Target, a carrier domain-containing protein from Actinomycetes: MSGIVTVVTEAFTRVVGEPPNRGAETTPEDVGSWGSLAHVQLVFEIERVLGIRMAESVLTNRTTVGALIEAAQAAQRAA

Starting nanobody (VHH): QVQLQESGGGLVQAGGSLRLSCAGSGRTSSIFIVAWFRQAPGKEREFVSSIFWSDGYTVYRDSVKGRFTIARDNAANAVYLQMNSLKPEDTAVYYCAALLYDSVDFYWGQGTQVTVSS

This is the structural model for those sequences.
């Protein structure tokens, strides 16, 4: 079973279409294919794989891959 | 730690082919994704292709789809990039990179030069 970091990076690569090239600091400016639609799909995929529901604000805040990991970790603790 | 060594670069005429290899050593059982990136002079490093170690799922940059193929050699601890129909714009230093389980940061090879002349 993969940990949250691996789940997020796998989902990112499959949905967005390339791996997060700057690790946790990766932003949409670093990966042009990480647009609004891809971001929503990415969040739903993470939620599906982990069986969690992340904060609604995550859908509108495309900041970093690290922020996604933190949001997933927080949601898992609340479950 | 993981160490990566690229090979197979060189000079080739447009339309030609090259095969790059990436050999891994060290804690290779922890590899999750292997990717190829490239960097042309004066440009930022860009993604080319990746392969998942577990199921072999592949991803390609649009500009190389149909021309490049990434594959894992299961018997060897190696990944290769078959590059066909090469164009001058493919000229770059090509880097192999590995992302490990539970890590967000790539381990990088030293790079191999690919030069495509017209």
């Amino acid at each position: 079973m993969s940990g949250i970091v691996t789940v997020v990076t796998e989902a990112f690569t499959r949905v967005v279409g390339e791996p997060p090239n700057r690790g946790a600091e990766t932003t949409p400016e670093d990966v042009g294919s990480w647009g609004s639609l891809a971001h929503v799909q990415l969040v739903f995929e993470i939620e599906r794989v982990l069986g969690i529901r992340m904060a609604e604000s995550v859908l509108t805040n495309r900041t970093t891959v690290g922020a996604l990991i933190e949001a997933a970790q927080a949601a898992q603790r609340a479950a | 730690q993981v160490q990566l060594q690229e090979s197979g670069g060189g000079l080739v005429q447009a339309g030609g082919s090259l095969r790059l290899s990436c050999a891994g050593s060290g804690r290779t059982s922890s590899i999750f994704i292997v990717a190829w990136f490239r960097q042309a002079p004066g440009k930022e490093r860009e993604f080319v292709s990746s392969i998942f170690w577990s199921d072999g799922y592949t991803v390609y940059r649009d500009s190389v789809k149909g021309r490049f193929t990434i594959a894992r050699d299961n018997a060897a601890n190696a990944v290769y990039l078959q590059m066909n129909s090469l164009k001058p714009e493919d000229t770059a230093v090509y880097y192999c990179a590995a992302l490990l389980y539970d890590s967000v940061d790539f381990y990088w090879g030293q790079g191999t030069q690919v030069t495509v002349s017209s």

The site comprised a helical stretch of the target, including T6, T9, E10, T13 and R14, and the following loop from G17 to E25. The nanobody met the helix with CDR1, CDR2 and CDR3, while CDR2, CDR3 and framework residues covered the loop. Nanobody positions are numbered sequentially along the chain, and all mutations were in the nanobody.

Every structure and effect described here came from comparing computational predictions of the interface, not from measurement. Each trial was judged against the reference, the best design up to that point.

## Trial 1: V104N

V104N, in CDR3, ranked far lower than the starting design. Valine had rested against target G23 and A24, whereas asparagine only grazed these and nearby residues, including V5 and I69. This largely nonpolar patch probably offered the amide little in return for the water it shed.

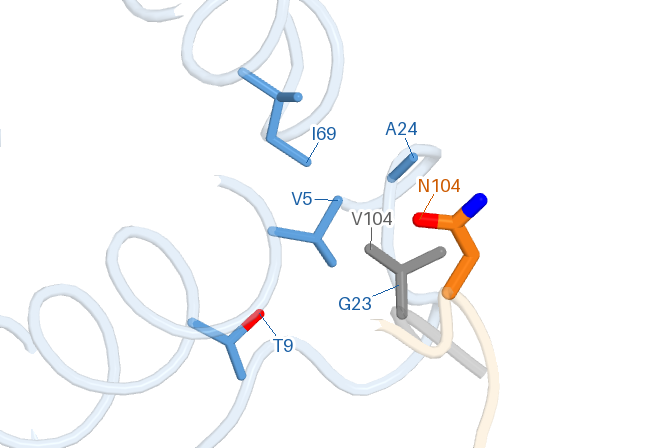
V104N beside target V5, T9, G23, A24 and I69, with the old side chain in gray, the new one in orange and target residues in blue. Only one of the repeated predictions is pictured each time, with dashes for its possible hydrogen bonds; the description keeps to bonds found in a majority of the models.

## Trial 2: D105Y

With D105Y in CDR3, computed binding went up, and this design became the reference. Aspartate had hardly reached target G23. Tyrosine lay against G23 and E25 and hydrogen-bonded to E25, so the gain plausibly came from greater reach and from replacing a negative charge near an acidic residue with a hydrogen-bond donor.

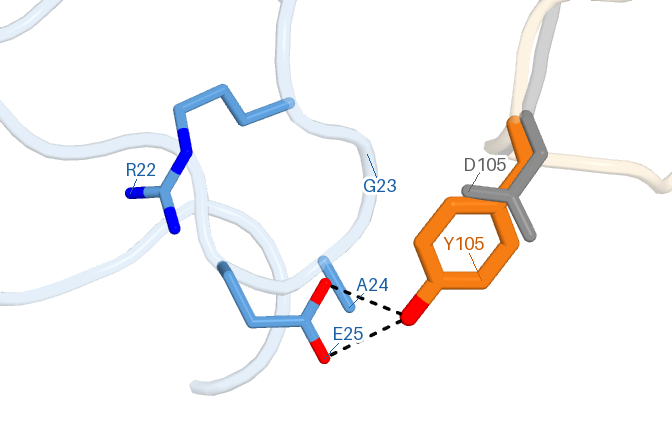
D105Y with target R22, G23, A24 and E25.

## Trial 3: Y105F

Y105F underperformed the reference in silico by a wide margin. Without the hydroxyl, the ring lost the bond to target E25 and kept no stable contact, and neighboring binder V104 lost its hold on target G23. Despite new contacts elsewhere, the result suggested that the hydroxyl anchored this part of CDR3.

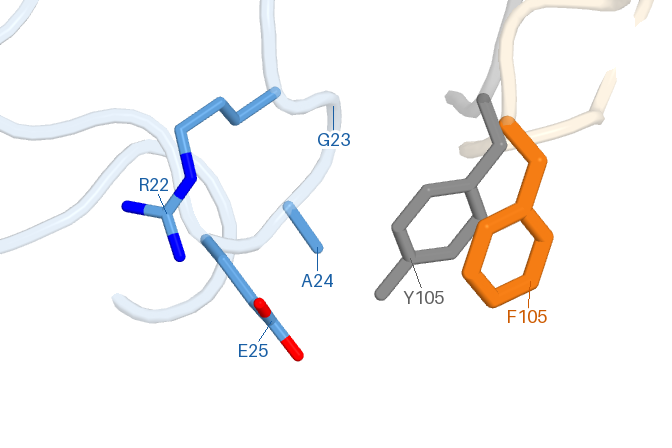
Y105F with target R22, G23, A24 and E25.

## Trial 4: D102N

D102N left the ranking essentially unchanged and was not kept. Like aspartate, asparagine at this CDR3 position hydrogen-bonded to target T6, including through the binder's backbone. The negative charge therefore appeared dispensable while those bonds survived.

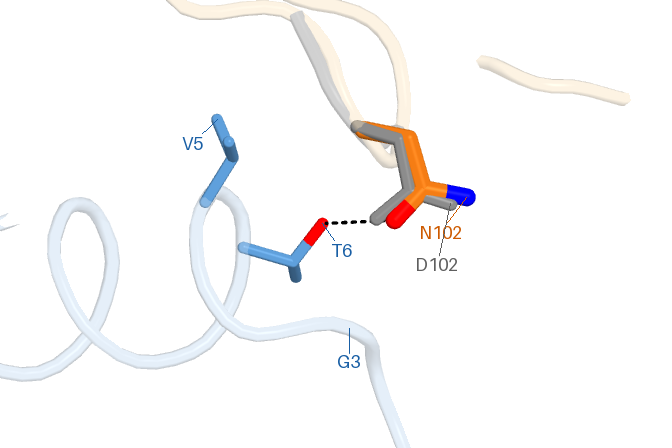
D102N with target G3, V5 and T6.

## Trial 5: S103E

S103E, in CDR3, ranked higher and was carried forward. Serine and glutamate both merely brushed target V5 and T9, so direct contacts did not explain the improvement. Binder Y105 gained contact with target R22, which may have reflected a small adjustment of CDR3.

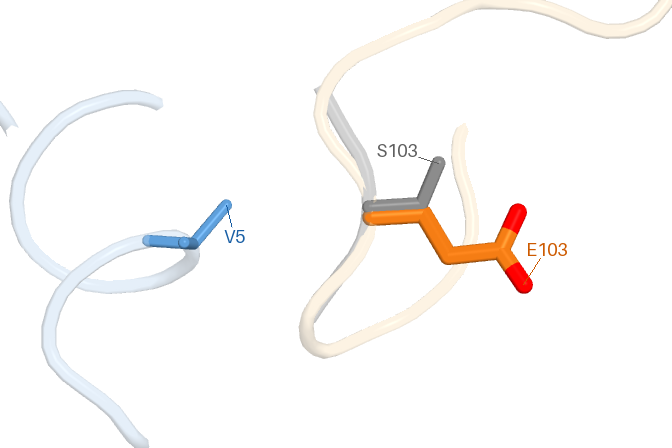
S103E near target V5.

## Trial 6: Y101N

Computed binding went down with Y101N. The CDR3 tyrosine had leaned on target T6, which the smaller asparagine scarcely reached. Lost surface contact was a possible cause in this reference.

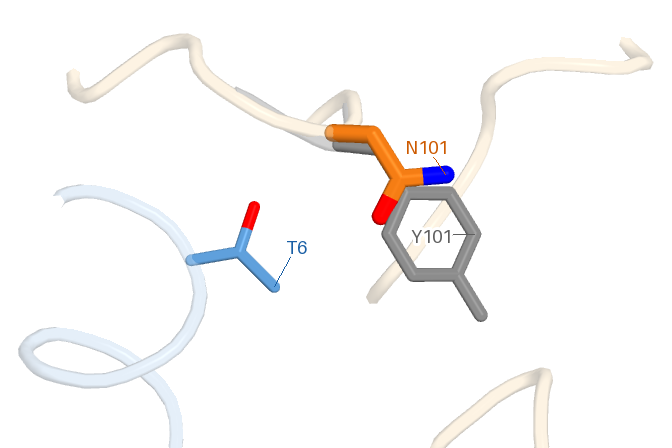
Y101N near target T6.

## Trial 7: Y101S

Y101S also ranked lower. Serine made only glancing contact with target T6, and a new contact between binder F32 and target T9 did not make up the difference. In this background, neither small polar residue matched the ring.

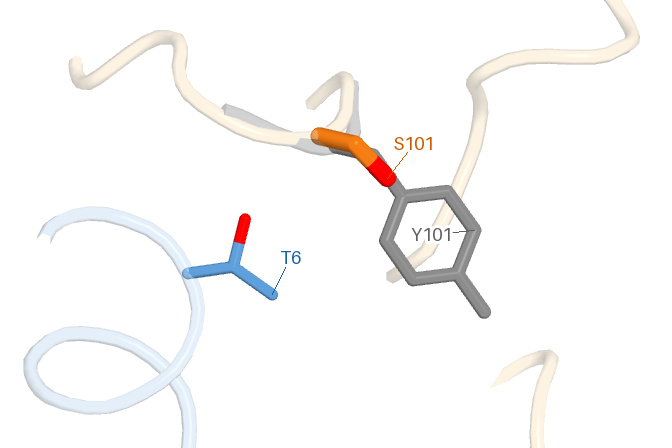
Y101S near target T6.

## Trial 8: Y105N

The Y105N design underperformed in silico. Tyrosine had spanned target R22, G23 and E25, while asparagine just skimmed R22 to A24 and made no bond to E25. Together with trial 3, this suggested that the position needed both reach and a donor, although the contacts did not explain why phenylalanine cost more.

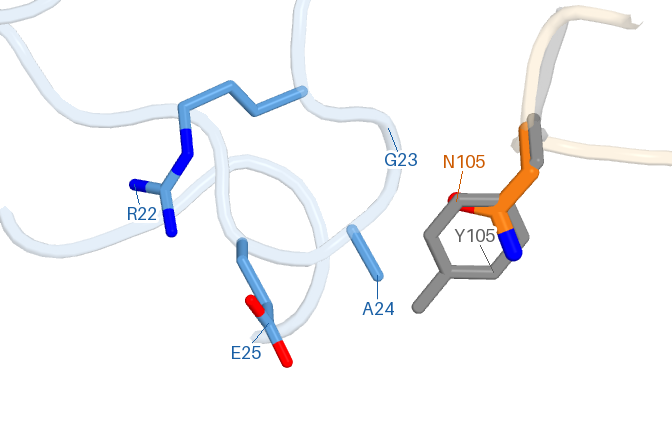
Y105N with target R22, G23, A24 and E25.

## Trial 9: F32H, V59Y and D102E

Together, F32H, V59Y and D102E outperformed the reference in silico, and all three were carried forward. In CDR1, histidine gave up phenylalanine's contact with target T6 but added a hydrogen bond to target E10, a natural partner for an imidazole donor. In CDR2, valine had reached only target G17, whereas tyrosine also covered T13 and R14, while binder Y57 drew back from R14.

The longer glutamate at 102 kept the existing hydrogen bonds, settled against target G3 and added a bond to the backbone of target T6. Backbone amides near the start of a helix often suit a carboxylate. Any of the three mutations could have contributed.

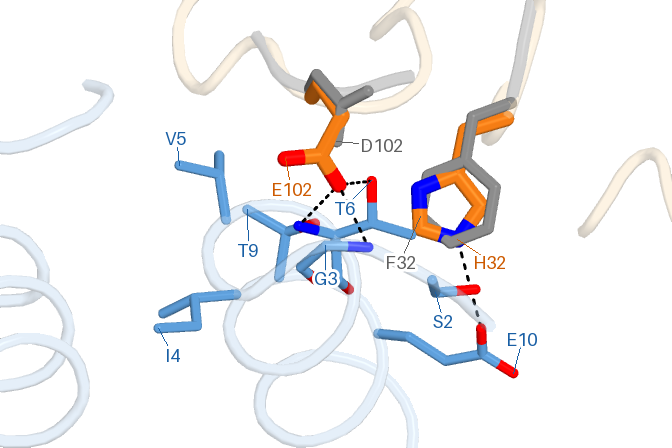
D102E and F32H with target residues including G3, T6 and E10.

## Trial 10: F106H

F106H, in CDR3, sent computed binding sharply down. Phenylalanine had rested on target P19, while histidine shifted to N21 and hydrogen-bonded to the backbone of P20. Binder V104 also lost target I69, and binder Y105 lost target R22 and G23. The new bond apparently could not replace a nonpolar ring against proline and the neighboring contacts.

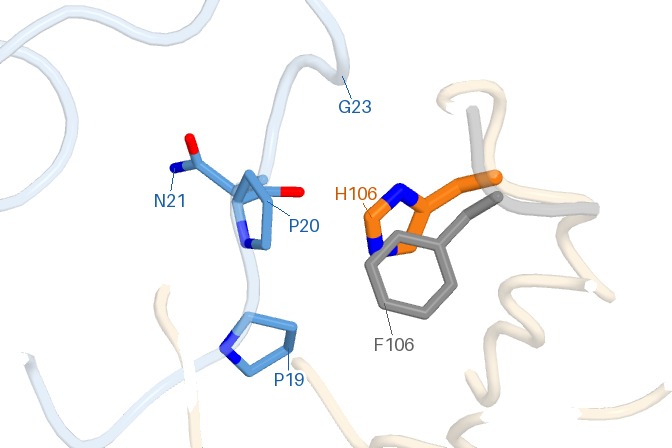
F106H with target P19, P20, N21 and G23.

## Trial 11: Y59V, E102D and F106V

The combination of Y59V, E102D and F106V ranked lower. The two reversions gave up tyrosine's contacts with target T13 and R14 and glutamate's extra bond to the T6 backbone. Valine at 106, like histidine, met target N21 instead of P19. Several surrounding contacts rearranged too, and the loss could not be assigned to one mutation.

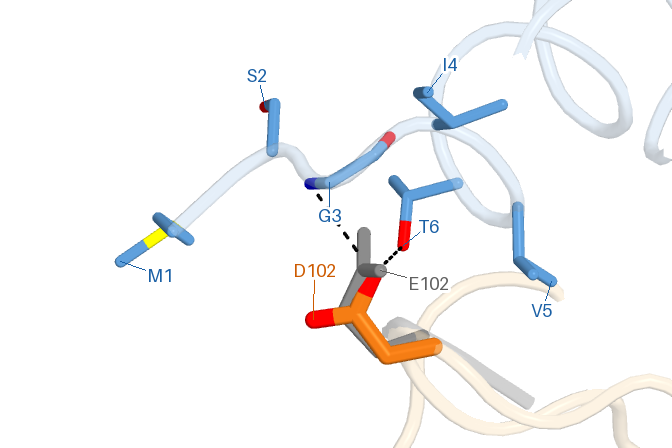
E102D with target residues M1 to T6.

## Trial 12: F52W

F52W, in CDR2, fell far below the reference in the ranking. Phenylalanine had fitted against target E10, T13 and R14. Tryptophan lost T13, and the salt bridge between binder D55 and target R14 disappeared, suggesting that the larger ring disturbed a closely fitted site.

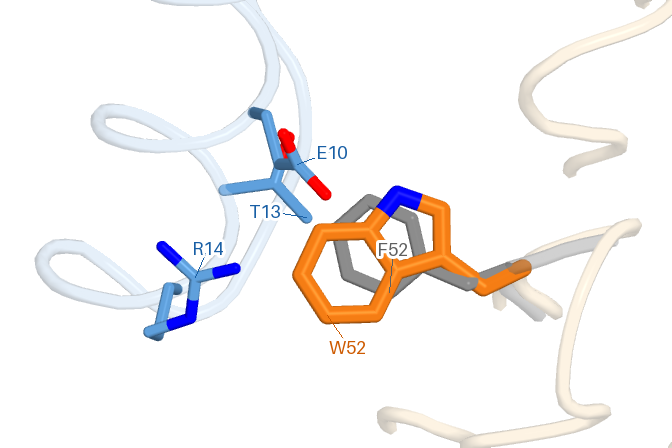
F52W with target E10, T13 and R14.

## Trial 13: Y57W

Y57W made no appreciable difference to computed binding and was not retained. In this reference the CDR2 tyrosine lay at the edge of contact with target R14, as did tryptophan. The extra bulk seemed to find nothing to grip or obstruct.

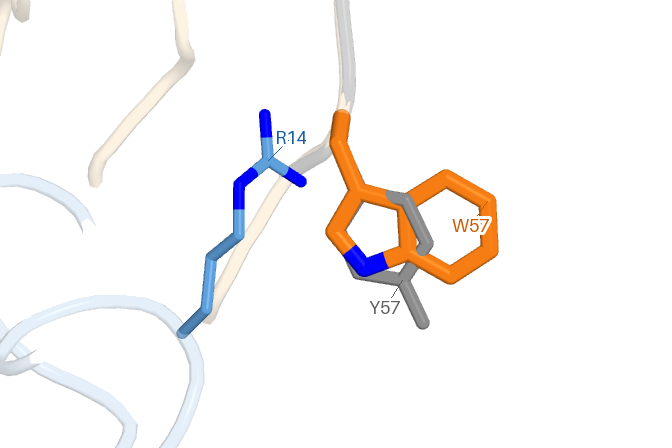
Y57W near target R14.

## Trial 14: F52V, Y59E and V104A

A design carrying F52V, Y59E and V104A underperformed in silico. Valine at 52 only grazed target E10 and R14, glutamate at 59 retained just target G17, and alanine at 104 kept target A24 but lost G23 and I69. Binder Y105 also lost its bond to target E25. Each mutation removed nonpolar surface, a likely cost, but their shares could not be separated.

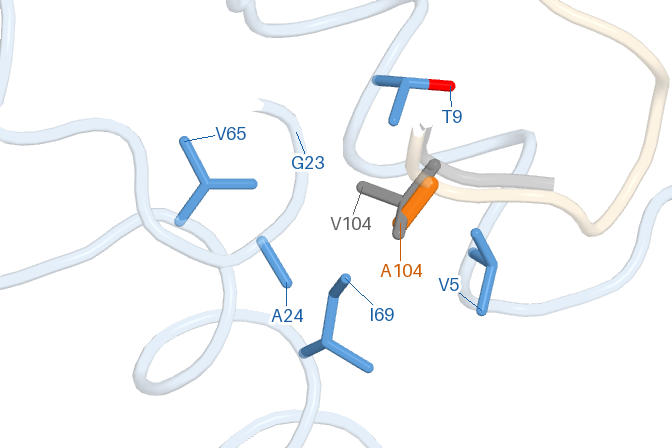
V104A with target residues including G23, A24 and I69.

## Trial 15: S50L, Y57S and Y101R

S50L, Y57S and Y101R together ranked about level with the reference, which stayed in place. Leucine at CDR2 position 50 added target T13 to serine's contact with P19, and serine at 57 hydrogen-bonded to target R14. However, arginine at 101 made little contact with target T6, and binder Y59 lost target T13. Gains and losses may have cancelled, or each may have been small.

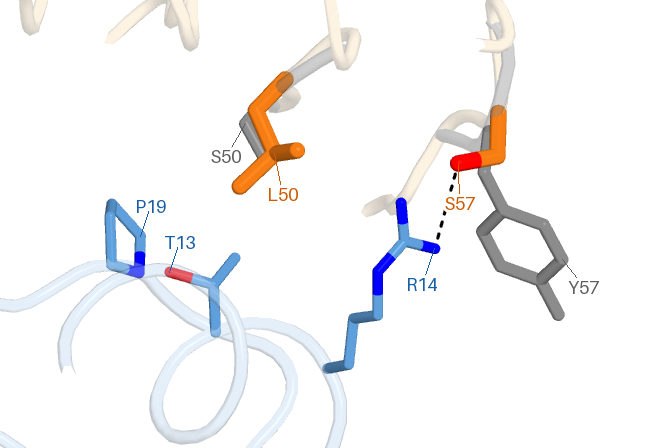
S50L and Y57S with target T13, R14 and P19.

## Trial 16: L99F

With L99F in CDR3, computed binding dropped steeply. Leucine had sat against target T9, but phenylalanine instead met P19, P20 and G23. Although binder V104 gained a backbone hydrogen bond with target A24, binder Y105 lost target R22, G23 and its bond to E25. The bulkier ring probably displaced the CDR3 loop from a more favorable position.

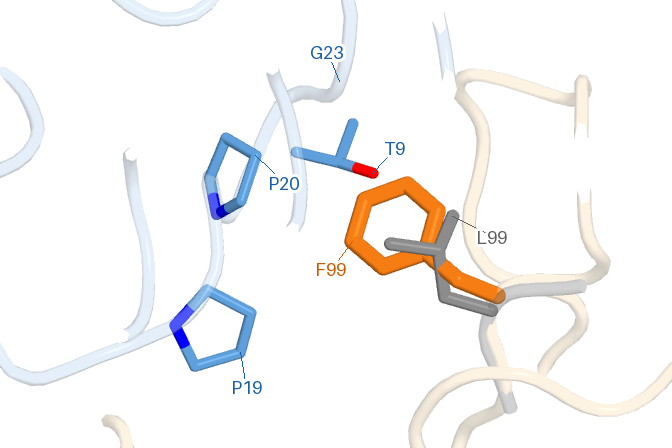
L99F with target T9, P19, P20 and G23.

## Trial 17: Y101N

Y101N performed about as well as the reference in silico and was not adopted. As in trial 6, asparagine gave up most of tyrosine's contact with target T6, but this time binder H32 moved against T6. That contact, or the longer E102, may have compensated. The same mutation thus had different predicted effects in different backgrounds.

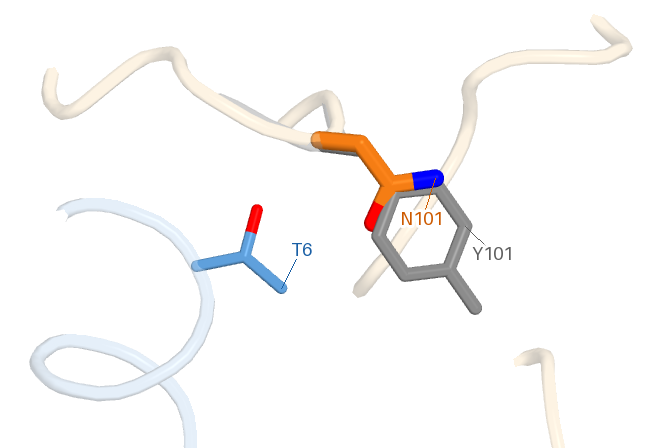
Y101N near target T6.

## The final design

The best design came from trial 9 and carried F32H, V59Y, D102E, S103E and D105Y. It ranked far higher than the starting nanobody, and its interface was predicted with confidence.

Final sequence: QVQLQESGGGLVQAGGSLRLSCAGSGRTSSIHIVAWFRQAPGKEREFVSSIFWSDGYTYYRDSVKGRFTIARDNAANAVYLQMNSLKPEDTAVYYCAALLYEEVYFYWGQGTQVTVSS

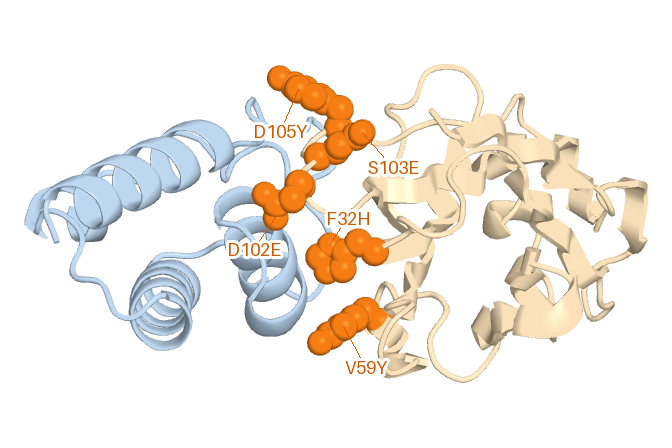
The final complex, with the target in pale blue, the binder in pale orange and the side chains that differ from the start as orange spheres.

## What the target wants from a binder

Along the target loop, the predictions favored a compact nonpolar valine at binder 104 against target G23, A24 and I69, a tyrosine at 105 able to hydrogen-bond to target E25, and a phenylalanine at 106 on target P19. Binder I33, F37, F47 and S50 also met this loop, but none was tested alone.

Along the helix, they favored leucine at binder 99 against target T9 and phenylalanine at 52 against target E10, T13 and R14, with the salt bridge from binder D55 to R14 intact. Histidine at 32, tyrosine at 59 and a glutamate at 102 bonding to target G3 and T6 were favored as a group. Glutamate at 103 helped for unclear reasons, position 57 tolerated a larger ring, and the value of tyrosine at 101 depended on its surroundings.

The predictions argued against polar replacements at 104 and 106, removing the hydroxyl or the ring at 105, and bulkier side chains at 52 and 99. Several of these mutations cost contacts at neighboring positions as well, so a new contact was best judged alongside those it displaced.